# A Nanobody Against the HTH deoR-Type Domain Protein of Faecalibaculum

The target is an HTH deoR-type domain-containing protein from Faecalibaculum, and the binder is a nanobody; both are numbered straight along the chains shown here.

Target sequence: MGHIPVPPFFRSAFLYTCFMNTDKKARQRQAAIRDLLQKQEVVTIREFCETLHASVATIRKDLTLLEERGCLRRVRGGAVSTEGTPRNTVYVSRLHLNEQEKTQIADQAVRLIQPHMKLILDAGTTCARLAQRILEEEIPCTVWTPNLTAIQILSRSPKITLMSAGGILDRDHNRFQGPVPGEFYADLYFLSPDGFCCGQATGTDQEESLRKRSFASQSDKVICLVEPSKEGRVAPFEIFCPAVTITEKGISSK

Starting nanobody, the first baseline: QVQLQESGGGLVQAGGSLRLSCAASGGILSDYLMGWFRQAPGKEREFVAASNWLVGMIYYADSVRGRFTISRDNAKNTVYLEMNSLKPEDTAVYYCAASRDQLAFNWRPDEYDFWGQGTQVTVSS

The predicted pose of the binder on its target:
């Protein structure tokens, strides 16, 4: 359910928040915002206010909430539709979550890469942010990845030898399911687990958790990227205890 | 501010070995990204090896991997570069460098704040 379980001494604040989120008038207004964006690819805050008879403050709050849910993208002075992209997949739901922290993590992670290294770059939006940083820093390297978004990013660099996982695309997680070639051995393996607690990476899918263990066995060093939504979370399947962990607060090693 | 002094250079026959030392003063080595660079006559300064103590990672240029080893002695506040199987192409002035930013791009000379004077290594055929 909610963002974070509130300690017992804040229980009534949680119930108050639940009542605010079920406001029928707000839900109707938010649905109208989405309807306007179906008709007009770009709508200004002024247009929302005039059409919906609501204040600027109210419209901005609604746009922020809808953007967090992946229903639209805010732009200067308004919003644009995300119509035509896959909505409500696990990948899309994470795309805008903790964007600043993911950037901070990727900024640190890219500093561990040296020219001509061989990398395994796993699935997920944090690893996609790292791919962007690799592209921006123009680091020549070899990258094997199942990450569809990372493939798209890194294909733009003439300095990258890009090896794509093949096989079936898991559209929910935006990842290919093919194996790492047996002869490929990475200097660094970067991943973002579904949960990280007490030095342990955990996953929500057994097959993917076993794949991550396989990737680690073909790598010199495992670098675990942990953004705030994963910290303290224990998912059902144990993966491993990584040697290096990066959060928005810094790097630690075992 | 940390100050760096290299020693251990000299003339050696191809296939031979040398150990370079970089003694630090005015700072503790573990607070810095430490790197070795070299510059041959008429060429630009190039990366040789680096050690990031924060994450326990050691980096080598491809041209020296397997032949050179970077290490440290915390009691002596000194970083070493052990060079084995030396080739005439290894002839250069070798520099020790330190960066305050332990997450600096370790192969880029402009990321390093402090530099030693350099020590000459000459490998004869």
């Amino acid at each position: 359910m909610g963002h974070i379980p509130v300690p017992p001494f804040f229980r009534s604040a949680f119930l108050y928040t639940c009542f605010m989120n079920t406001d029928k008038k707000a839900r109707q207004r938010q649905a109208a915002i989405r309807d306007l964006l179906q008709k007009q690819e770009v709508v200004t805050i002024r247009e929302f206010c005039e059409t919906l008879h609501a204040s600027v403050a109210t419209i901005r709050k609604d746009l922020t909430l809808l953007e967090e849910r992946g229903c639209l993208r805010r732009v200067r002075g308004g919003a644009v539709s995300t119509e035509g992209t896959p909505r409500n997949t696990v990948y899309v739901s994470r795309l805008h979550l903790n964007e600043q922290e993911k950037t901070q993590i990727a900024d640190q992670a890219v500093r561990l890469i040296q020219p001509h290294m061989k990398l395994i770059l796993d699935a997920g939006t944090t690893c996609a942010r790292l791919a962007q940083r690799i592209l921006e820093e123009e680091i020549p390297c070899t990258v094997w990845t199942p990450n569809l978004t990372a493939i798209q990013i890194l294909s733009r660099s003439p300095k990258i030898t890009l090896m794509s996982a093949g096989g079936i695309l898991d559209r929910d997680h935006n990842r290919f399911q093919g194996p790492v070639p047996g002869e490929f051995y990475a200097d660094l393996y970067f991943l973002s687990p579904d949960g990280f607690c007490c030095g342990q990476a955990t996953g929500t899918d057994q097959e993917e958790s076993l794949r991550k263990r396989s990737f680690a066995s073909q790598s010199d060093k495992v670098i675990c990227l942990v953004e705030p939504s994963k910290e303290g979370r224990v998912a059902p399947f144990e993966i491993f205890c990584p040697a290096v962990t990066i959060t928005e607060k810094g790097i630690s090693s075992k | 501010q940390v100050q760096l002094q290299e020693s251990g250079g000299g003339l050696v026959q191809a296939g031979g070995s040398l150990r370079l030392s970089c003694a630090a003063s005015g700072g503790i080595l573990s607070d810095y990204l430490m790197g070795w660079f070299r510059q041959a006559p008429g060429k630009e300064r190039e990366f040789v090896a680096a050690s990031n103590w924060l994450v326990g990672m050691i980096y080598y240029a491809d041209s020296v991997r397997g032949r050179f080893t970077i290490s440290r002695d915390n009691a002596k506040n000194t970083v070493y570069l052990e060079m084995n199987s030396l080739k005439p192409e290894d002839t250069a002035v070798y520099y020790c460098a330190a960066s305050r930013d332990q997450l600096a791009f370790n192969w880029r000379p402009d990321e390093y704040d402090f530099w030693g004077q350099g020590t000459q290594v000459t490998v004869s055929s």

Everything that follows, structures and binding effects alike, came out of computation; none of it was measured at the bench.

## CDR3 against the R111 helix

Trial 1 was F105P. In the baseline, the binder's F105 sat in CDR3 with its ring against V110, R111 and E137 of the target. The predicted verdict on F105P was reduced binding, and by a large margin, so the baseline stayed as it was. P105 could not be placed against the target with any confidence. Proline has no aromatic ring and stiffens the backbone, and either could have cost the loop its hold.

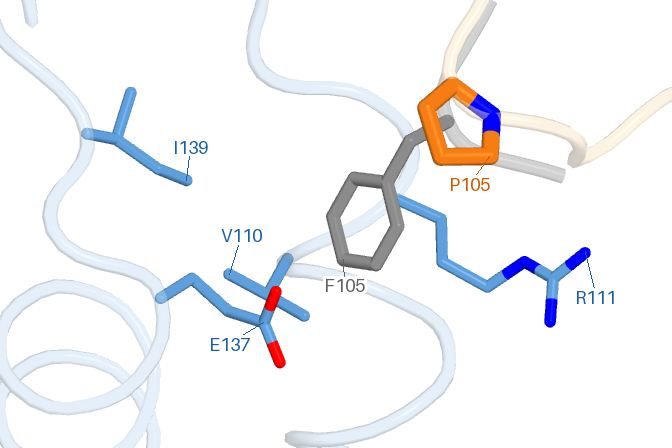
F105P, with the old side chain in gray, the new one in orange, and the target's V110, R111, E137 and I139 in blue. Throughout, dashed lines are the polar contacts of just the one model drawn; some don't hold up in repeat predictions, and the text doesn't count them.

Trial 2 stayed in CDR3 with L103Y. The binder's L103 nestled against Q108, R111 and I251 of the target, and its backbone hydrogen-bonded to R111. For the L103Y mutant, target binding was predicted to diminish, clearly though not drastically, and the baseline was kept. Y103 held on to the backbone hydrogen bond and to I251, but its packing against Q108 and R111 was gone. Probably the larger, more polar side chain did not fit the space that leucine had filled.

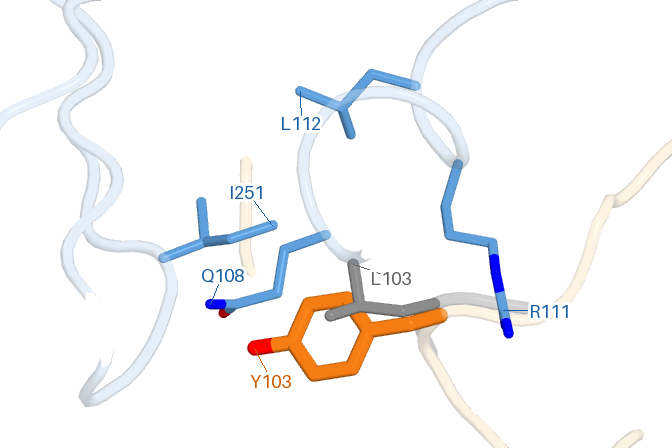
L103Y, shown with the target's Q108, R111, L112 and I251.

Trial 3 made two changes at once, W107Y and E111G, both in CDR3. The binder's W107 lay across I113, Q114, P115 and I139 of the target, while its E111 made only a loose, marginal contact with the target's R111. Together, W107Y and E111G likely made the binder neither tighter nor looser than the baseline, so neither was carried forward. Y107 still covered Q114 and P115 but no longer reached I113 or I139, and G111 had no lasting contact. The smaller tyrosine ring would explain the lost reach. With two changes made together, though, one could have hidden the effect of the other.

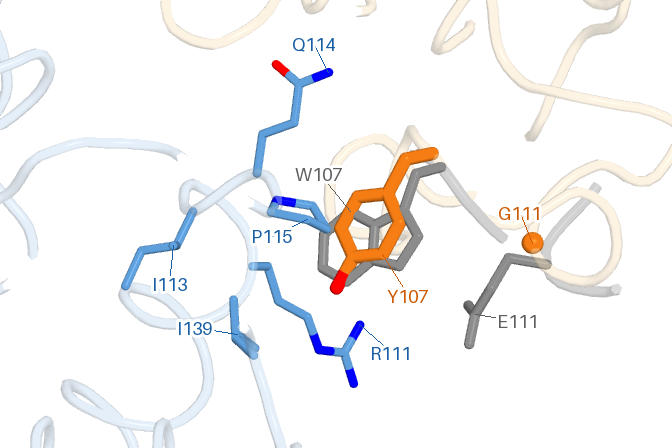
W107Y and E111G, shown with the target's R111, I113, Q114, P115 and I139.

## CDR2 and CDR3, side by side

Trial 4 moved to CDR2 with W53E. The binder's W53 had no lasting contact with the target. According to the prediction, the W53E variant bound better than the baseline, and it became the new baseline. E53 did not touch the target either; the one new contact was next door, where the backbone of L54 hydrogen-bonded to S253. Contacts alone don't explain the gain. Perhaps a large, greasy side chain with nothing to pack against was simply better replaced by a charged one.

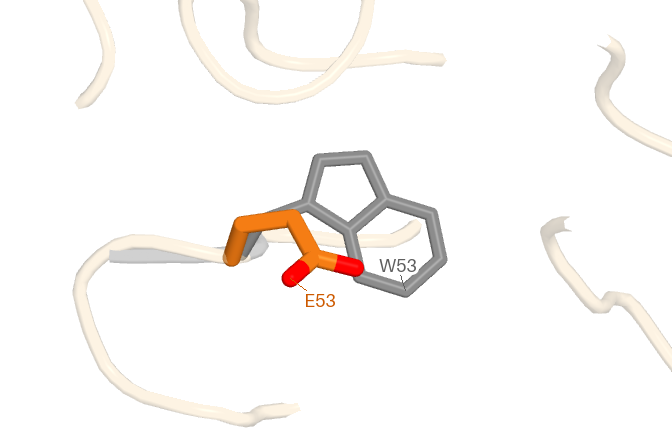
W53E, where no target residue lies close enough to be drawn.

Trial 5 went back to CDR3 with F105N. F105 was still packed on V110, R111 and E137 of the target. The modelled verdict on F105N was reduced binding, again by a large margin, and the baseline held. N105 had no position that could be trusted. Asparagine is small and polar, so it probably could not replace the broad, nonpolar surface of the ring.

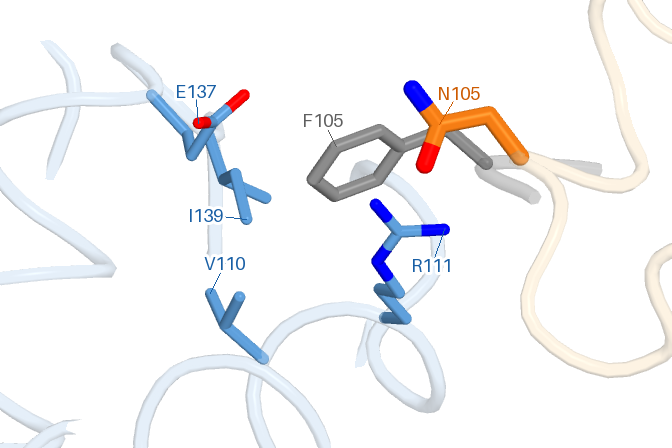
F105N, shown with the target's V110, R111, E137 and I139.

Trial 6 was M57I, in CDR2. The binder's M57 rested on L188 and K221 of the target. For the M57I mutant, target binding was predicted to be preserved, and methionine stayed in the baseline. I57 kept K221 but lost L188. Meanwhile V55 picked up V244, and Y59 now packed on L112. Isoleucine is nonpolar too, but shorter, so a little lost reach offset by neighboring contacts is a reasonable reading.

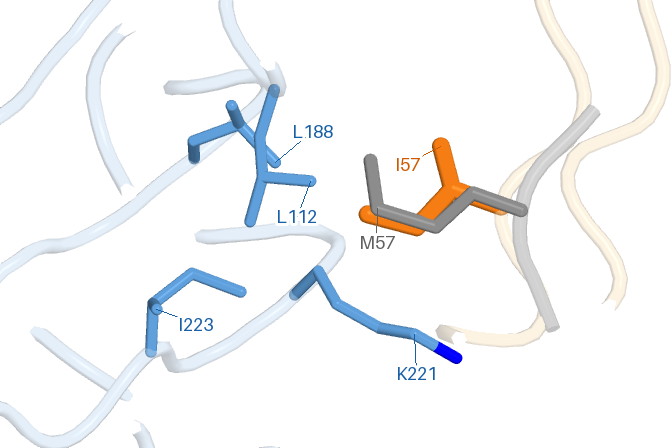
M57I, shown with the target's L112, L188, K221 and I223.

Trial 7 returned to position 103 with L103F. The leucine still packed on Q108, R111 and I251, with its backbone hydrogen bond to R111. L103F likely made a much looser binder than the baseline, so it was dropped. F103 kept the backbone hydrogen bond and I251, but lost its packing on Q108 and R111, the same pattern as with tyrosine. Phenylalanine is about as greasy as leucine, so the likelier problem is the size and shape of the ring.

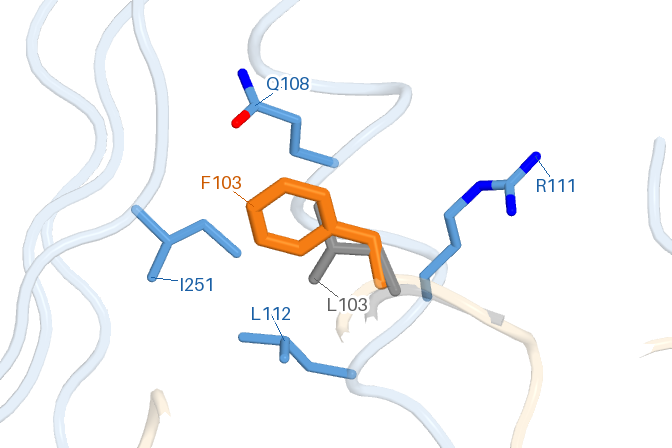
L103F, shown with the target's Q108, R111, L112 and I251.

Trial 8 was G56N, in CDR2. Glycine has no side chain to offer, and the binder's G56 met the target only through a backbone hydrogen bond to K221. According to the prediction, the G56N variant bound better than the baseline, and it joined W53E in the new one. N56 kept the backbone bond and added a side-chain hydrogen bond to S253, while V55 now also packed on V244. The likely reason is simple: a polar side chain found a polar partner.

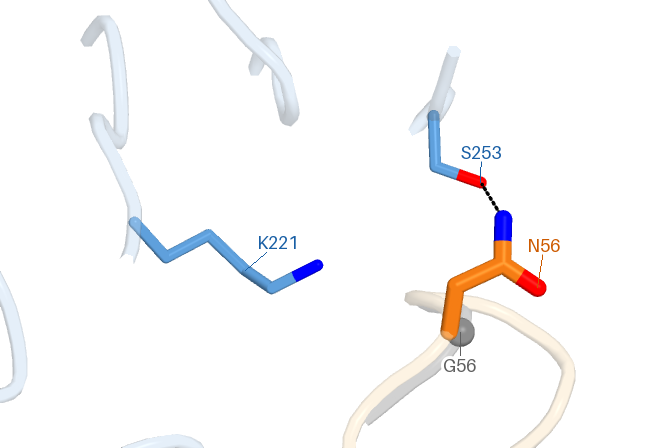
G56N, shown with the target's K221 and S253.

## Where both loops meet the target

Trial 9 combined Y59R in CDR2 with N106R in CDR3. The binder's Y59 hydrogen-bonded to the backbone of L112 and packed on Q114 and M117 of the target, while N106 hydrogen-bonded to Q114. The computed verdict on the pair was reduced binding, by a large margin, and the baseline did not move. Neither arginine could be placed with confidence. Two added positive charges in a region that includes the target's own R111 may have been unwelcome, but this trial can't say which change did the harm.

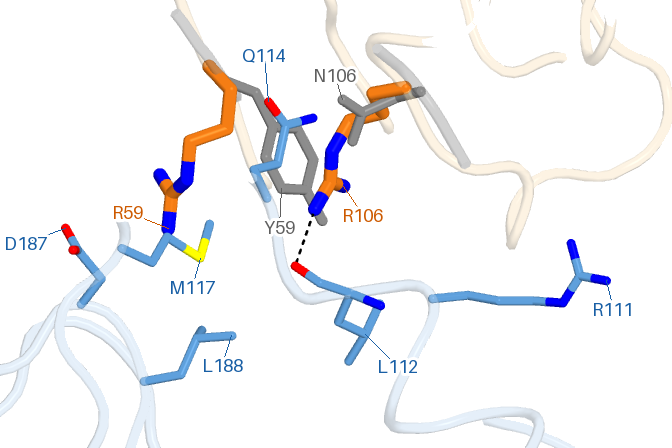
Y59R and N106R, shown with the target's R111, L112, Q114, M117, D187 and L188.

Trial 10 was P109L, in CDR3. The binder's P109 had no lasting contact with the target. For the P109L mutant, target binding was predicted to be preserved, and proline stayed. L109 made no lasting contact either, which fits a position facing away from the interface.

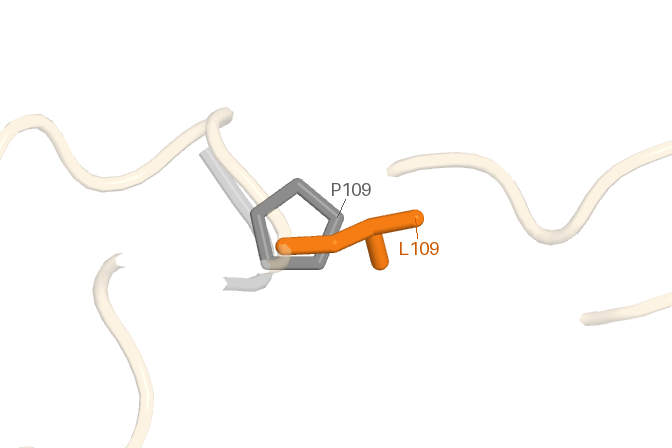
P109L, where no target residue lies close enough to be drawn.

Trial 11 was V55Q, in CDR2. The binder's V55 sat among L112, V244 and I251 of the target, all of them nonpolar. V55Q likely made a far looser binder than the baseline, and valine was kept. Q55 could not be placed reliably. Glutamine is longer and polar, a poor match for greasy surroundings.

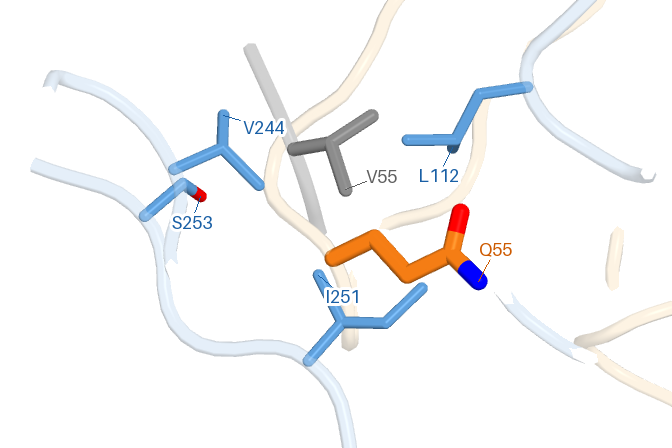
V55Q, shown with the target's L112, V244, I251 and S253.

Trial 12 tried position 105 once more, with F105Y. The phenylalanine packed, as before, on V110, R111 and E137. According to the prediction, the F105Y variant bound the target no differently from the baseline, which therefore kept its phenylalanine. Y105 still packed on R111 and E137 and hydrogen-bonded to both, but it lost V110. Tyrosine keeps the aromatic ring that proline and asparagine lack, and its new polar contacts may have paid for the lost nonpolar one.

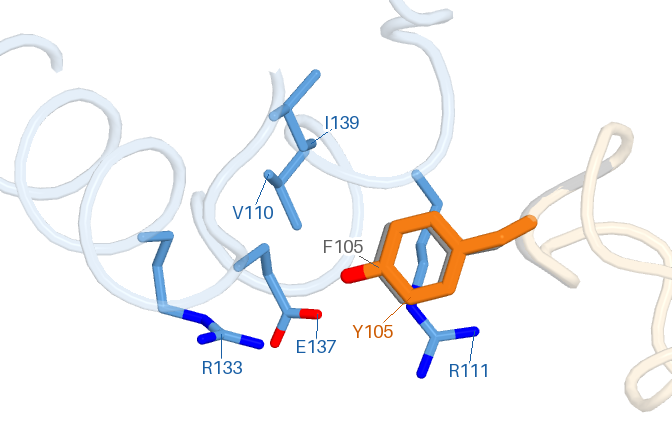
F105Y, shown with the target's V110, R111, R133, E137 and I139.

Trial 13 took position 59 by itself, with Y59H. The tyrosine still had its hydrogen bond to the backbone of L112 and its packing on Q114 and M117. The predicted verdict on Y59H was reduced binding, by a large margin, and tyrosine stayed. H59 both packed on and hydrogen-bonded to Q114, but lost L112 and M117. Elsewhere, the binder's R108 gained a hydrogen bond to the backbone of E137, and F47 came away from Q114. Histidine's smaller ring probably could not cover the same ground.

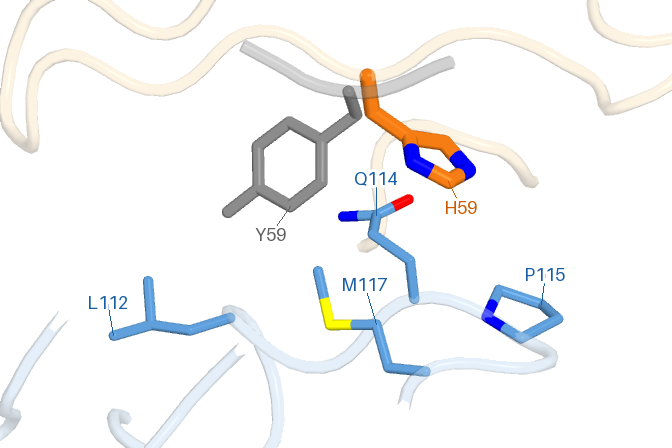
Y59H, shown with the target's L112, Q114, P115 and M117.

## The far stretch of CDR3

Trial 14 was E111G, now without W107Y. In this baseline, the binder's E111 had no lasting contact with the target. For the E111G mutant, target binding was predicted to be enhanced, and the change was carried forward. G111 touched nothing either. Around it, the backbone of Y60 gained a hydrogen bond to Q114, and W107 gained one to the backbone of I113, while F47 lost its packing on Q114 and N106 its hydrogen bond there. The direct contacts don't explain the gain; glycine's flexibility may have let the loop settle differently.

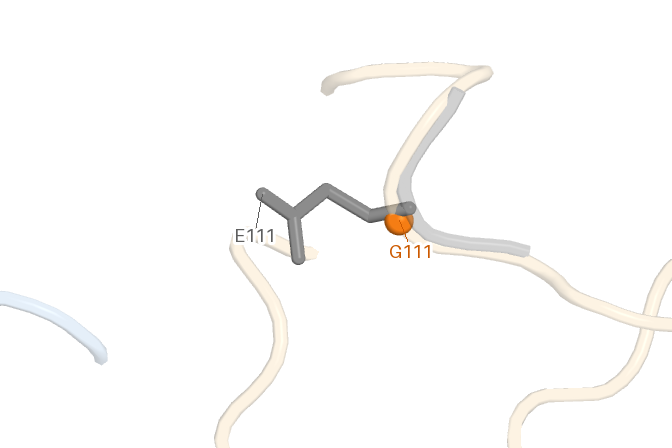
E111G, where no target residue lies close enough to be drawn.

Trial 15 paired S99A with N106A, both in CDR3. The binder's S99 had no lasting contact, and N106 now only grazed the target's R111. S99A and N106A together likely made a tighter binder than the baseline, and both were kept. Neither alanine touched the target steadily, but M57 and Y59 of the binder both gained packing on L112. Perhaps two polar side chains with little to bond to were better traded for small nonpolar ones, though the two changes can't be told apart.

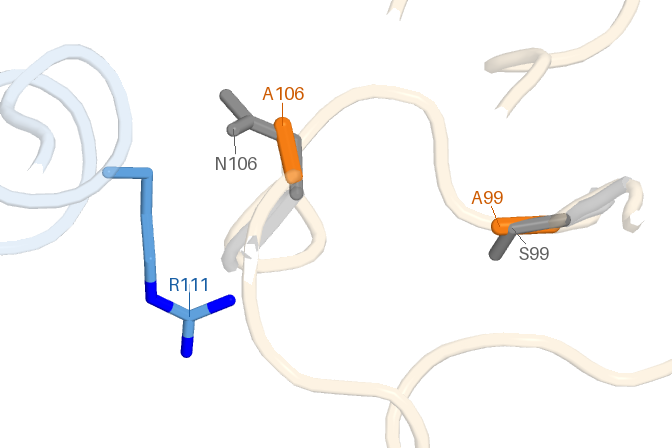
N106A and S99A, shown with the target's R111.

That last design was the best overall, predicted to bind far better than the start. It carries W53E, G56N, S99A, N106A and E111G.

Final nanobody: QVQLQESGGGLVQAGGSLRLSCAASGGILSDYLMGWFRQAPGKEREFVAASNELVNMIYYADSVRGRFTISRDNAKNTVYLEMNSLKPEDTAVYYCAAARDQLAFAWRPDGYDFWGQGTQVTVSS

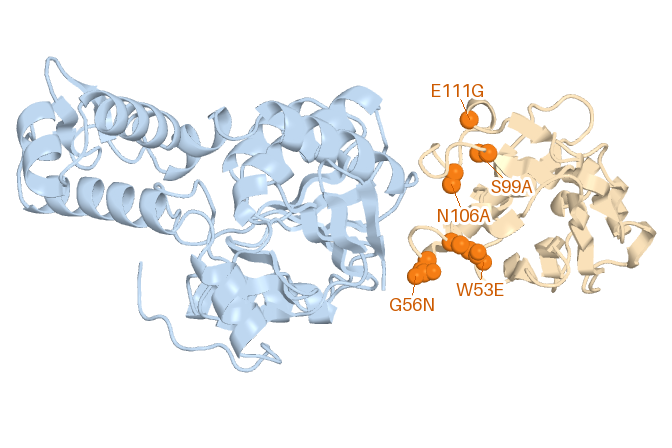
The whole final complex, with the target in pale blue, the binder in pale orange, and the side chains that differ from the start as orange spheres.

## What this target wants from a binder

The predictions favor a nonpolar core gripped by two loops. In CDR2, position 55 wants a compact nonpolar side chain such as valine among L112, V244 and I251; polar glutamine was costly. Position 59 wants tyrosine, since histidine alone was costly too. Position 57 accepted either methionine or isoleucine, and position 56 favored asparagine, which can reach S253.

In CDR3, position 105 wants an aromatic ring, phenylalanine or tyrosine, over R111 and E137. Position 103 wants leucine, and the bulkier rings are best avoided. Tryptophan at 107 covers I113, Q114, P115 and I139 in the final model, but its one replacement was tested alongside E111G, so how much it matters remains open.

Away from the direct contacts, the predictions favored glutamate over tryptophan at 53 and glycine over glutamate at 111, for reasons the contacts leave unclear. Alanines at 99 and 106 helped as a pair, while arginines at 59 and 106 hurt as a pair, so no single change in either pair can be credited or blamed.